# Mutating a two-helix minibinder against a PadR-family regulator

## The target and its site

The target is a PadR family transcriptional regulator from the PVC group of bacteria, possibly only one domain of it; PadR proteins are DNA-binding regulators of gene expression. All structures and outcomes here were computed, and none of the binding effects was measured in an experiment.

Target sequence: MPKIADCPCTGATLNKLVQPALLATLARGPMCGYRIAENLARLPIVKGERPDTTGLYRTLRSMEKRGLVVSKWAQSKVGPNRRLYRLTPAGTACLERWVQTLLDYHRAIADLLAKTRSACARLRPSRRRGTNDARVQSGGSALHRSRSRSGDGNASGGLPGQ

The modelled site is mostly helical. Target residues L17, P20, A21, L102, I109 and L113 offer a nonpolar surface, P44 and I45 sit beside it, and charged residues such as R28, E96, R117 and R124 lie around it. The binder, a 77-residue minibinder, covers this surface with two helices: helix 1 carries D28, I32 and Y36, and helix 2 carries L59, L63 and F66.

Starting design: MSRLSPRERRILEDLIEEIEDLIDFTSDIEYIIVEYARRRGGEGAEEFIRRVERLSRSLIRELKEFKREVKEILRES

Predicted complex (target, then binder):
């Protein structure tokens, strides 16, 4: 069996996405904790692993102690005063590193899928008429015609360090 | 038509759950990368976002197809 169980996407590693998700959320601009929680609620896979309100504020305090975010008390005209959080330059750099790590995860998932499908195909002993036996590359189109991606060259993913 | 051992059946059922988790994980990764790229902006940001979205959409489609294939194997046994 391919090592899907060792993938970061298993339940044992899903909490690791909370920090980069917080950083990405705050990259949009300063937010109070309520708005941060609202944005995190839209992430489908972390809904069961997402920290509750207490856990969220504990994470934010930890990130502030590490210098990744700062917070400021702000008055509100409509309700209680609120603490606004925003990224520091160190928080932005941390997010850039996370983006590269997440791109590597994406590639690893694609590789795992290819290996697992190959292994699973060997479990089909029936003499299928081979709807896929033609295995011609004709289905693939050279969609990458004349798409000039000015020579990015490196595997750095292009954007996060630029 | 194949006949699956009880162990083989359990492995394929577990695989379906793992595929579903990978689909959700792929969606979460895409969200994080796209949010970063939108905020950072700059030349090439929109093209980068489109590439990430295409990659994610393609990966999710392949994962869903594989899930269907595994379910068909289970159904035929």
């Amino acid at each position: 069996m391919p090592k899907i169980a060792d993938c970061p996407c298993t339940g044992a590693t899903l909490n690791k996405l909370v920090q980069p998700a917080l950083l990405a959320t705050l990259a949009r601009g300063p937010m109070c904790g309520y708005r941060i929680a609202e944005n995190l609620a839209r992430l489908p896979i972390v809904k069961g692993e997402r920290p509750d309100t207490t856990g969220l504020y504990r994470t934010l305090r930890s990130m502030e102690k590490r210098g990744l975010v700062v917070s400021k008390w702000a008055q509100s005209k409509v309700g209680p005063n609120r603490r606004l959080y925003r990224l520091t330059p160190a928080g932005t750099a941390c997010l850039e590193r996370w983006v590269q790590t997440l791109l590597d995860y994406h590639r690893a998932i694609a590789d795992l899928l290819a290996k697992t499908r190959s292994a699973c195909a060997r479990l089909r002993p029936s003499r299928r008429r081979g709807t896929n036996d033609a295995r011609v590359q004709s289905g693939g189109s050279a969609l990458h015609r004349s798409r000039s991606r000015s020579g990015d060259g490196n595997a750095s993913g292009g954007l996060p360090g630029q | 038509m194949s006949r699956l051992s009880p162990r083989e059946r359990r492995i394929l059922e577990d695989l379906i759950e793992e595929i579903e988790d990978l689909i959700d994980f792929t969606s979460d990764i895409e969200y994080i990368i796209v949010e970063y790229a939108r905020r950072r902006g700059g030349e090439g940001a929109e093209e980068f976002i489109r590439r990430v979205e295409r990659l994610s959409r393609s990966l999710i489609r392949e994962l869903k197809e594989f899930k269907r294939e595994v379910k068909e194997i289970l159904r035929e046994s």

This was the first template. Each design below was compared with the template of its moment.

## 1. D24Y/R39Q/L63R

In helix 1, D24 just grazed the target's I45, while the side chain of R39 hydrogen-bonded to the backbone of A27 and R28. In helix 2, L63 lay against L113. The predicted effect was neutral, and the template stayed. Y24 skimmed P44 and K47, Q39 kept only A27, and R63 hardly reached L113. The binder also shifted, gaining some contacts and losing others, which may be why the changes roughly cancelled.

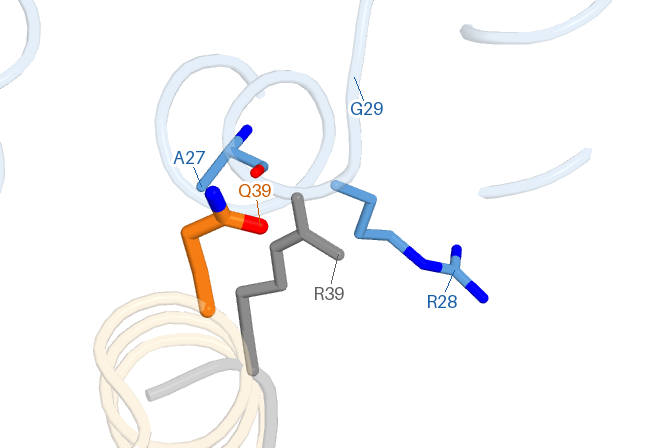
Close-up of R39Q, with the old side chain in gray, the new one in orange and target residues A27, R28 and G29 in blue. These views use one predicted model apiece and draw its polar contacts as dashes; the text goes by what most predictions agree on, which may be fewer bonds.

## 2. I32K

I32, in helix 1, sat among the target's P20, A21 and L102. Replacing it with lysine had a strongly negative predicted effect, so the template was kept. The model gave no dependable placement for K32, so its contacts cannot be described. The likely reason is that a charged side chain suits nonpolar surroundings poorly.

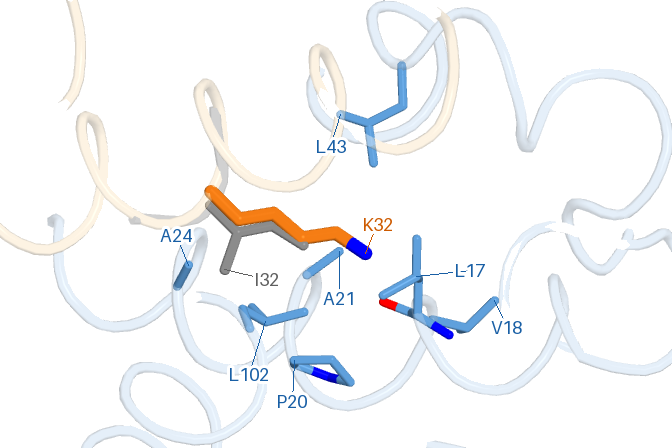
Close-up of I32K, the variant laid onto the earlier design's pose, with target residues including P20, A21 and L102.

## 3. L59A

L59, in helix 2, touched the target's H106, I109 and A110. With alanine there, the predicted effect was strongly negative, and the template did not change. A59 made only slight contact with H106 and L113, and the binder shifted, with D28 and F48 losing contacts elsewhere. Alanine was probably too small to cover this nonpolar patch.

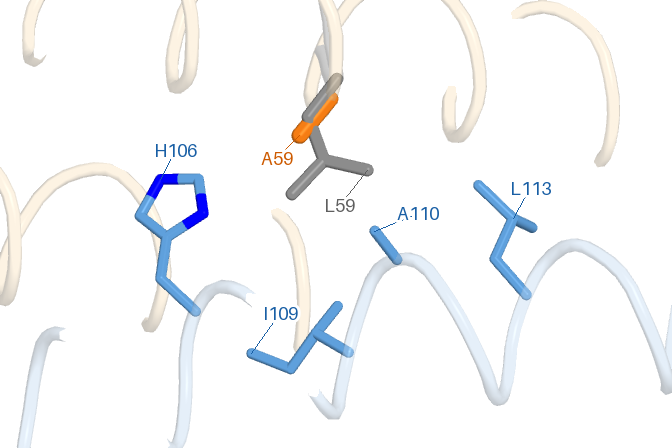
Close-up of L59A, with target residues H106, I109, A110 and L113.

## 4. D28E/I33P/Y36L

All three positions are in helix 1. D28 touched L17, L43, P44 and I45 of the target, and its side chain hydrogen-bonded to the backbone of I45. I33 met V99, L102 and L103; Y36 met L95, E96 and V99, with a hydrogen bond to E96. Together the mutations had a strongly negative predicted effect, and the template stood. E28 kept its hydrogen bond but lost L17 and L43, P33 kept only V99, and L36 lost the bond to E96. Proline commonly disrupts helices, a plausible contributor, but the three effects cannot be separated.

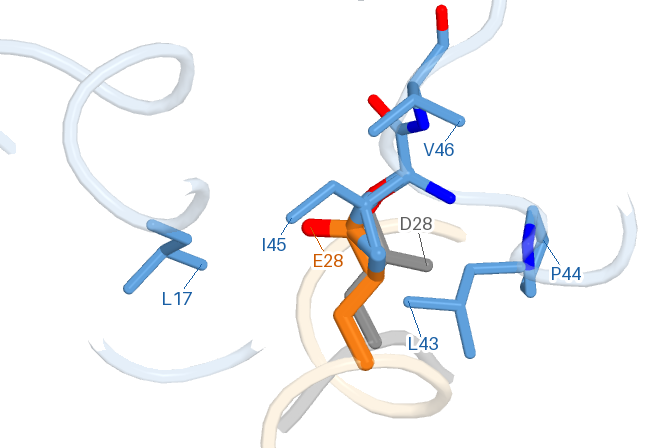
Close-up of D28E, with target residues L17, L43, P44, I45 and V46.

## 5. A45S/E47I/L63D

A45 and E47, near the start of helix 2, had no lasting contact with the target; L63 lay against L113. The predicted effect was neutral, leaving the template in place. S45 and I47 still made no lasting contact, and D63 stayed against L113. Elsewhere, I29, I32 and F48 gained contacts while D28 lost L43. Perhaps position 63 is exposed enough to accept a charge, though the other changes could have masked a cost.

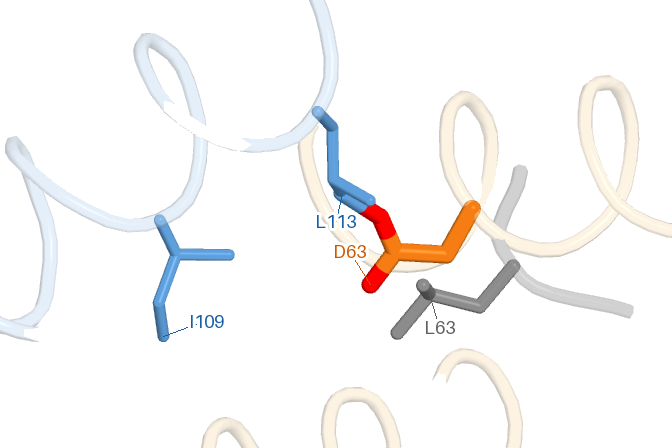
Close-up of L63D, with target residues I109 and L113.

## 6. D24E/D28E/A37D

D24 grazed the target's I45, D28 held L17, L43, P44 and I45 along with the backbone of I45, and A37 made no lasting contact. The predicted effect of the trio was negative, and the template remained. E28 kept L17 and I45 but lost its hydrogen bond. New salt bridges from the binder's E72 and E76 to the target's R127 evidently did not compensate. Glutamate's extra length may fit less well at position 28, but the design does not isolate that mutation.

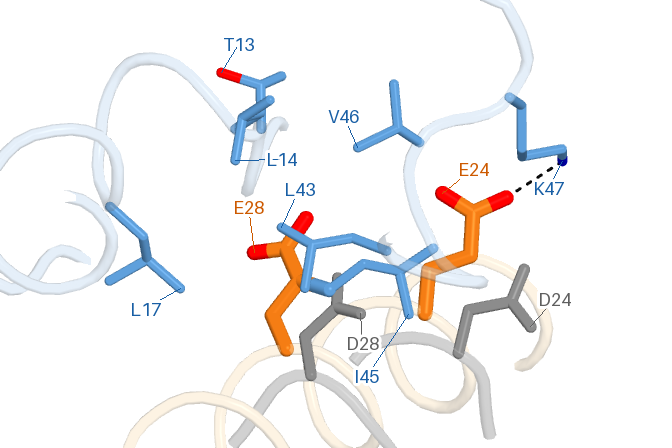
Close-up of D28E and D24E, with target residues including L17, L43, I45 and K47.

## 7. F25M/S27A/Y31I

In helix 1, F25 touched the target's L17, Y105 and I109, S27 brushed P44, and Y31 sat on L43. The predicted effect was neutral, so the template carried on unchanged. M25 exchanged L17 for L14, A27 settled more firmly against P44, and I31 kept L43. F48 lost L159. All three replacements were nonpolar, which probably suited these mainly nonpolar neighbours.

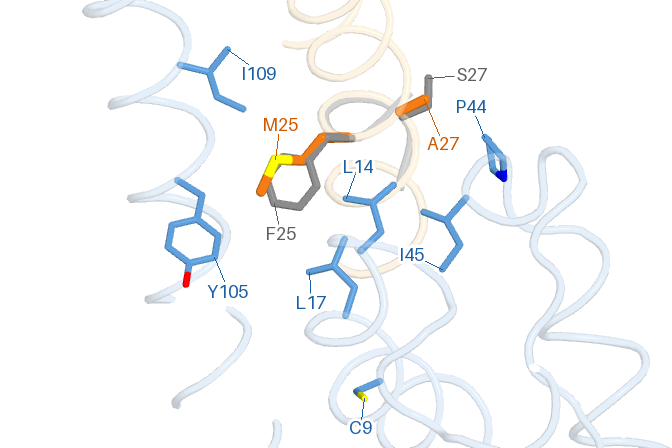
Close-up of F25M and S27A, with target residues including L17, P44, Y105 and I109.

## 8. Y36H/L59F/L63M

Y36 contacted L95, E96 and V99 of the target and hydrogen-bonded to E96; L59 covered H106, I109 and A110; L63 lay on L113. The predicted effect was negative, and the template held. H36 lost the hydrogen bond, F59 added L113, and M63 kept it. The binder shifted, and S56 lost its hydrogen bond to H106. The larger ring at position 59 may have forced that shift, but the blame cannot be assigned among three mutations.

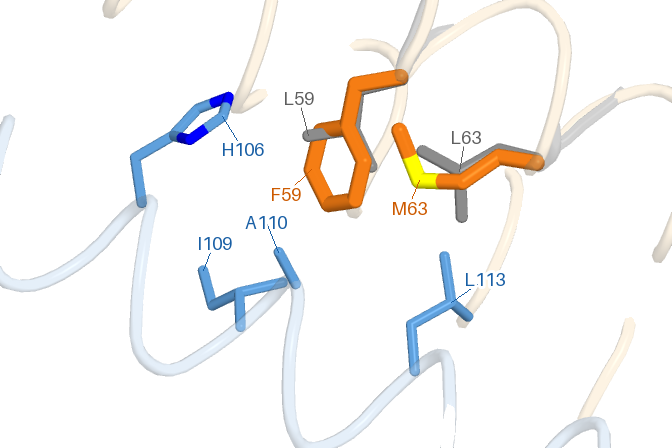
Close-up of L59F and L63M, the old binder laid onto the new pose, with target residues H106, I109, A110 and L113.

## 9. L15F/I33M/A45L

L15 touched the target's T116, I33 touched V99, L102 and L103, and A45 had no lasting contact. The combined predicted effect was negative, and the template was retained. F15 still met T116, M33 lost V99, and L45 remained without a lasting contact. The binder shifted and lost the F48 contact with L159 and the S56 hydrogen bond to H106. Those losses may matter, but no single mutation can be held responsible.

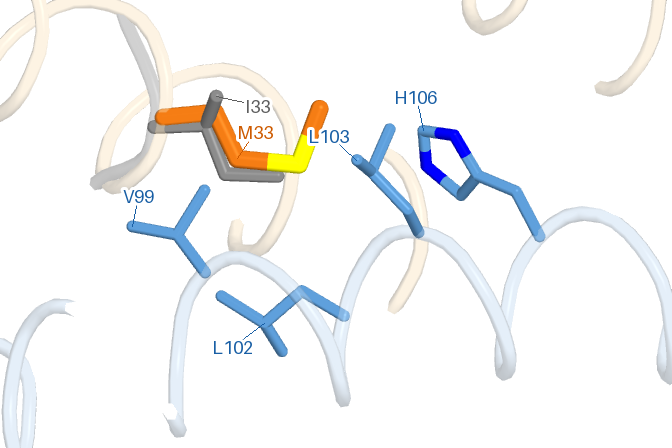
Close-up of I33M, the old binder laid onto the new pose, with target residues V99, L102, L103 and H106.

## 10. I32A

This mutation returned to I32 and its neighbours P20, A21 and L102 on the target. The predicted effect was strongly negative, and the template was unaltered. A32 made only faint contact with A24 and L102, and the binder shifted. Alanine is nonpolar, unlike the lysine tried earlier, so the probable problem here was lost size.

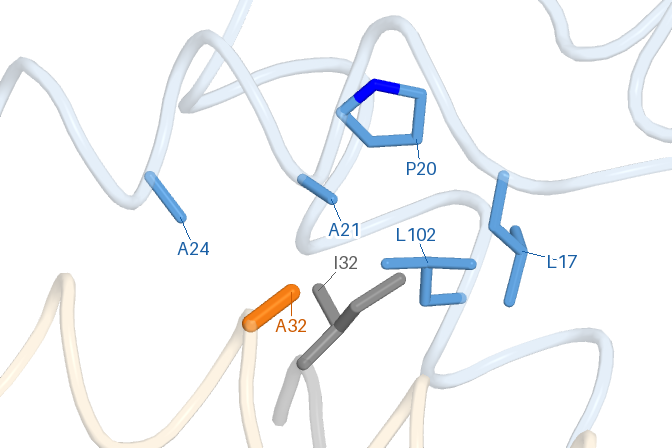
Close-up of I32A, with target residues L17, P20, A21, A24 and L102.

## 11. L59F

Here L59, seated against the target's H106, I109 and A110, was changed alone. The predicted effect was negative, and the template persisted. F59 kept all three contacts and added L113, yet the binder shifted: D28 lost L43, I33 lost L102, and S56 lost its hydrogen bond to H106. Phenylalanine was probably too bulky to fit without disturbing contacts elsewhere.

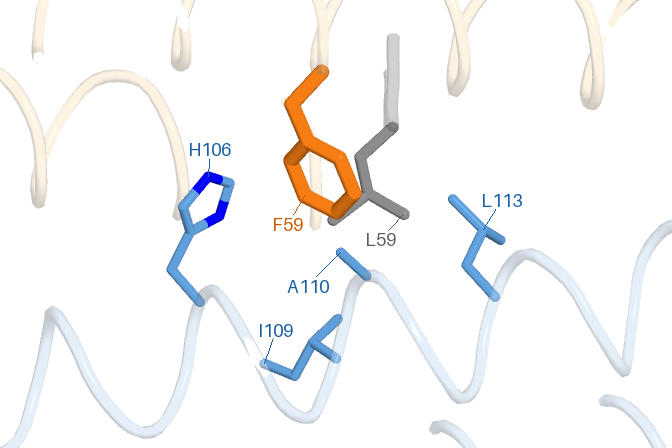
Close-up of L59F, with target residues H106, I109, A110 and L113.

## 12. F66H

F66, in helix 2, lay against L113, T116, R117 and C120 of the target. Changing it to histidine had a positive predicted effect, and the design carrying F66H became the new template. H66 kept all four contacts and gained a hydrogen bond to T116. Histidine is aromatic but also polar, which probably explains how it could do both.

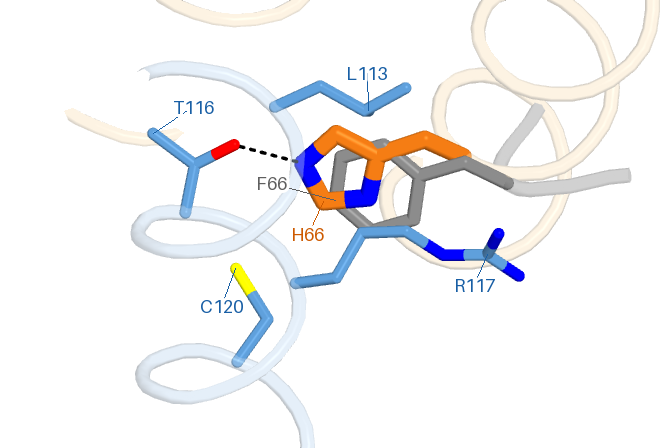
Close-up of F66H, with target residues L113, T116, R117 and C120.

## 13. L63F

In the template with H66, L63 touched the target's L113. The predicted effect of phenylalanine was neutral, so no mutation was added. F63 reached I109 as well as L113, but the binder shifted and L59 lost H106 and I109. The larger side chain's gain may have been offset by that loss.

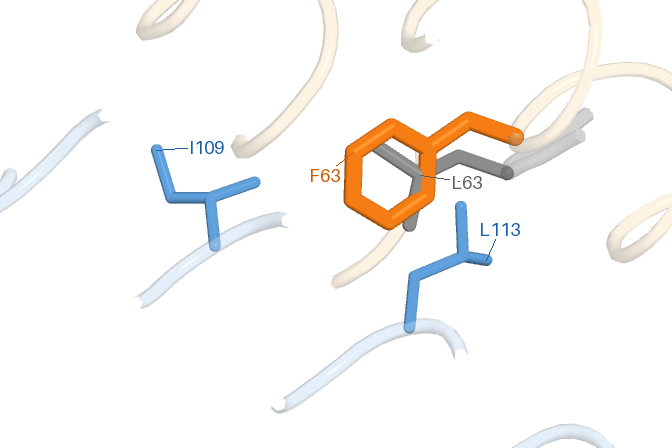
Close-up of L63F, with target residues I109 and L113.

## 14. E65H

E65, in helix 2, made slight contact with the target's R117. Histidine there had a negative predicted effect, and the template was left alone. H65 touched R117 just as lightly, so contact alone does not explain the result. Loss of a negative charge near a positive arginine is the likelier reason.

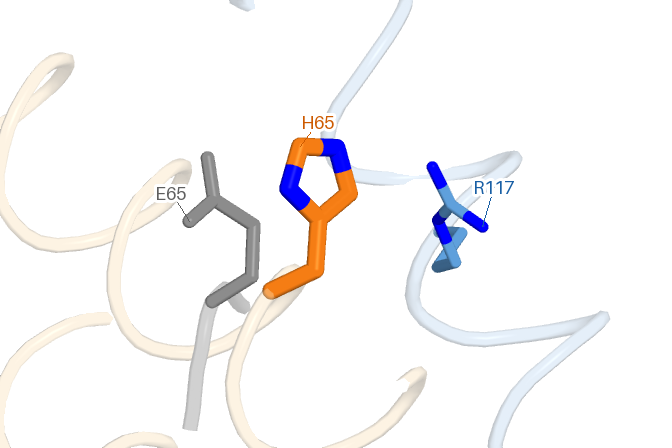
Close-up of E65H, with target residue R117.

## 15. R3H

R3, in the loop before helix 1, skimmed the target's L123. The predicted effect was negative, and the template endured. H3 had no lasting contact, and the binder shifted: R39 lost A27 and came close to R28, a like charge. That could be unfavorable, but the contacts do not show how a mutation at position 3 would cause it.

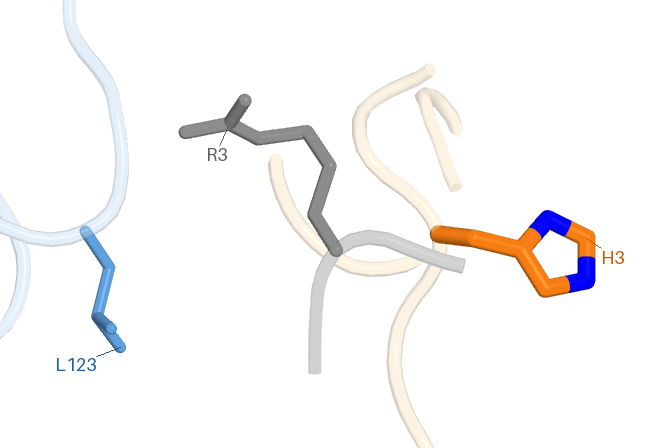
Close-up of R3H, with target residue L123.

## 16. E18V/D28S/Y36A

In helix 1, E18 had no lasting contact, D28 touched the target's L17 and I45, and Y36 touched L95, E96 and V99 with a hydrogen bond to E96. The predicted effect was positive, and all three mutations joined F66H in the new template. V18 grazed I4 and C7, the side chain of S28 hydrogen-bonded to the backbone of I45, and A36 kept only L95. Elsewhere, D24 formed a salt bridge with K47. Serine's small polar side chain may suit position 28, but the gain belongs to the set.

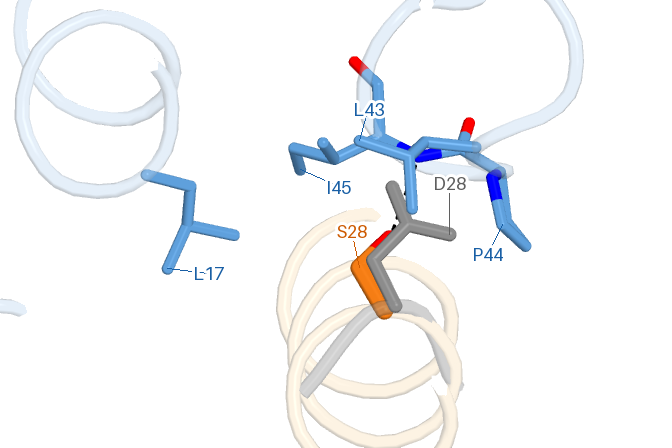
Close-up of D28S, the old binder laid onto the new pose, with target residues L17, L43, P44 and I45.

## 17. L15F/L22I/E62S

L15 met the target's T116, L22 met I4 and I109, and E62 met L113. The predicted effect was neutral, and the template went forward unmodified. F15 kept T116, I22 kept only I109, and S62 made slight contact with L113 and R117. The first two changes kept nonpolar side chains of broadly similar character, which may explain the tolerance.

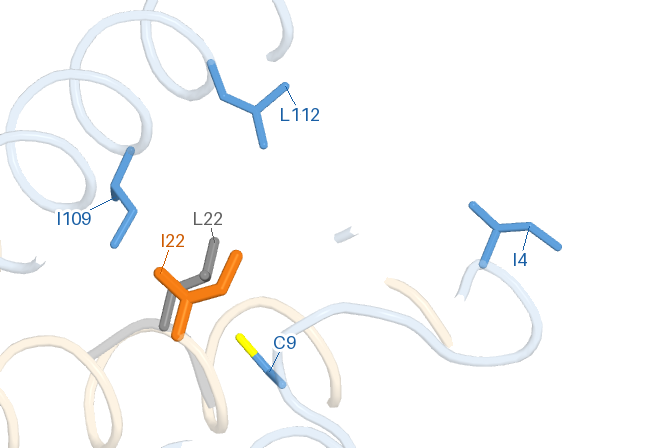
Close-up of L22I, with target residues I4, C9, I109 and L112.

## 18. R3Y

In this template, R3 had no lasting contact with the target. Tyrosine gave a neutral predicted effect, and the template was not replaced. Y3 also made no lasting contact, which fits the lack of change.

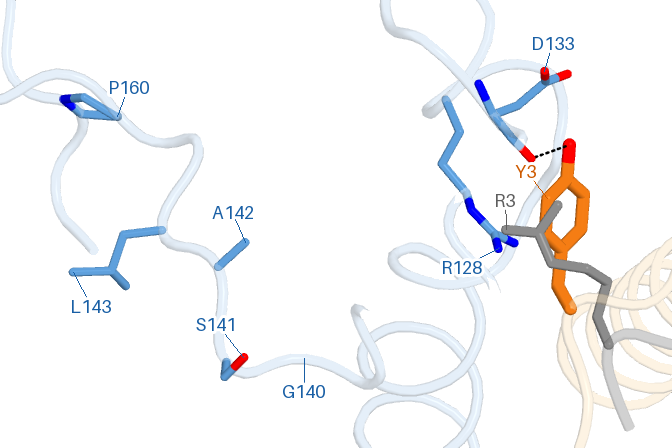
Close-up of R3Y, with target residues including R128, D133, L143 and P160.

## 19. R39A

R39, near the end of helix 1, now touched only the target's A27. Alanine had a positive predicted effect, and R39A was added to the template. A39 kept A27, while E65 formed a salt bridge with R117. Removing a positive charge near the target's R28 may have helped.

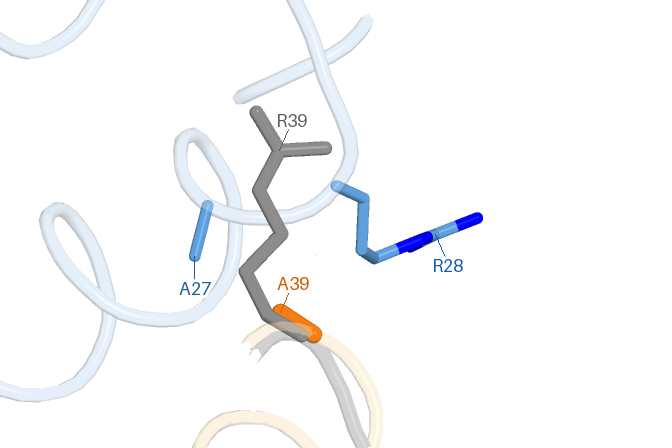
Close-up of R39A, the old binder laid onto the new pose, with target residues A27 and R28.

## The final design

This last template was the best design overall. It carries E18V, D28S, Y36A, R39A and F66H, and its predicted effect relative to the starting design was strongly positive.

Final sequence: MSRLSPRERRILEDLIEVIEDLIDFTSSIEYIIVEAARARGGEGAEEFIRRVERLSRSLIRELKEHKREVKEILRES

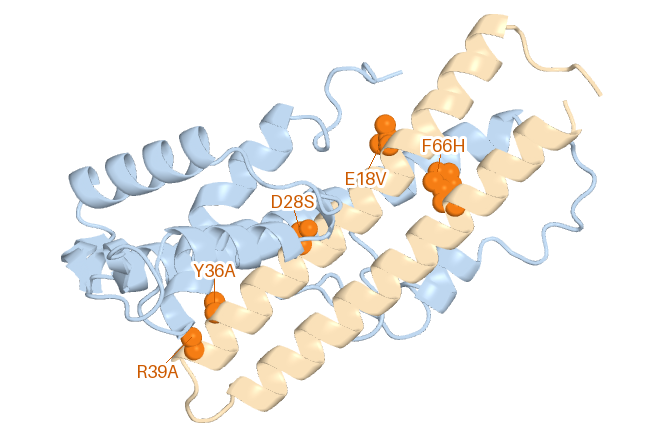
The whole final complex, with the target in pale blue, the binder in pale orange and the side chains that differ from the start as orange spheres.

## What this target wants from a binder

The predictions favor a nonpolar core with well-judged size. Position 32 should stay isoleucine, facing the target's P20, A21 and L102: both lysine and alanine were strongly unfavorable. Position 59 should stay leucine, against H106, I109 and A110, since alanine was far worse and phenylalanine worse. Position 63, near L113, was more forgiving, although its charged variants were tested only alongside other mutations.

At position 66, the predictions favor an aromatic side chain that is also polar: histidine kept phenylalanine's contacts and added a hydrogen bond to T116. Near R117, a negative charge at position 65 is worth keeping. Near R28, a small neutral residue at position 39 was preferred to arginine.

Other lessons are less certain. Serine at position 28, bonded to the backbone of I45, and alanine at position 36 came with a gain, but only together and with E18V. Glutamate at 28 appeared only in losing combinations, as did proline and methionine at 33, so these are best treated with caution. The predictions advise against burying charge at position 32, and against assuming that a larger side chain or an extra contact will improve the fit.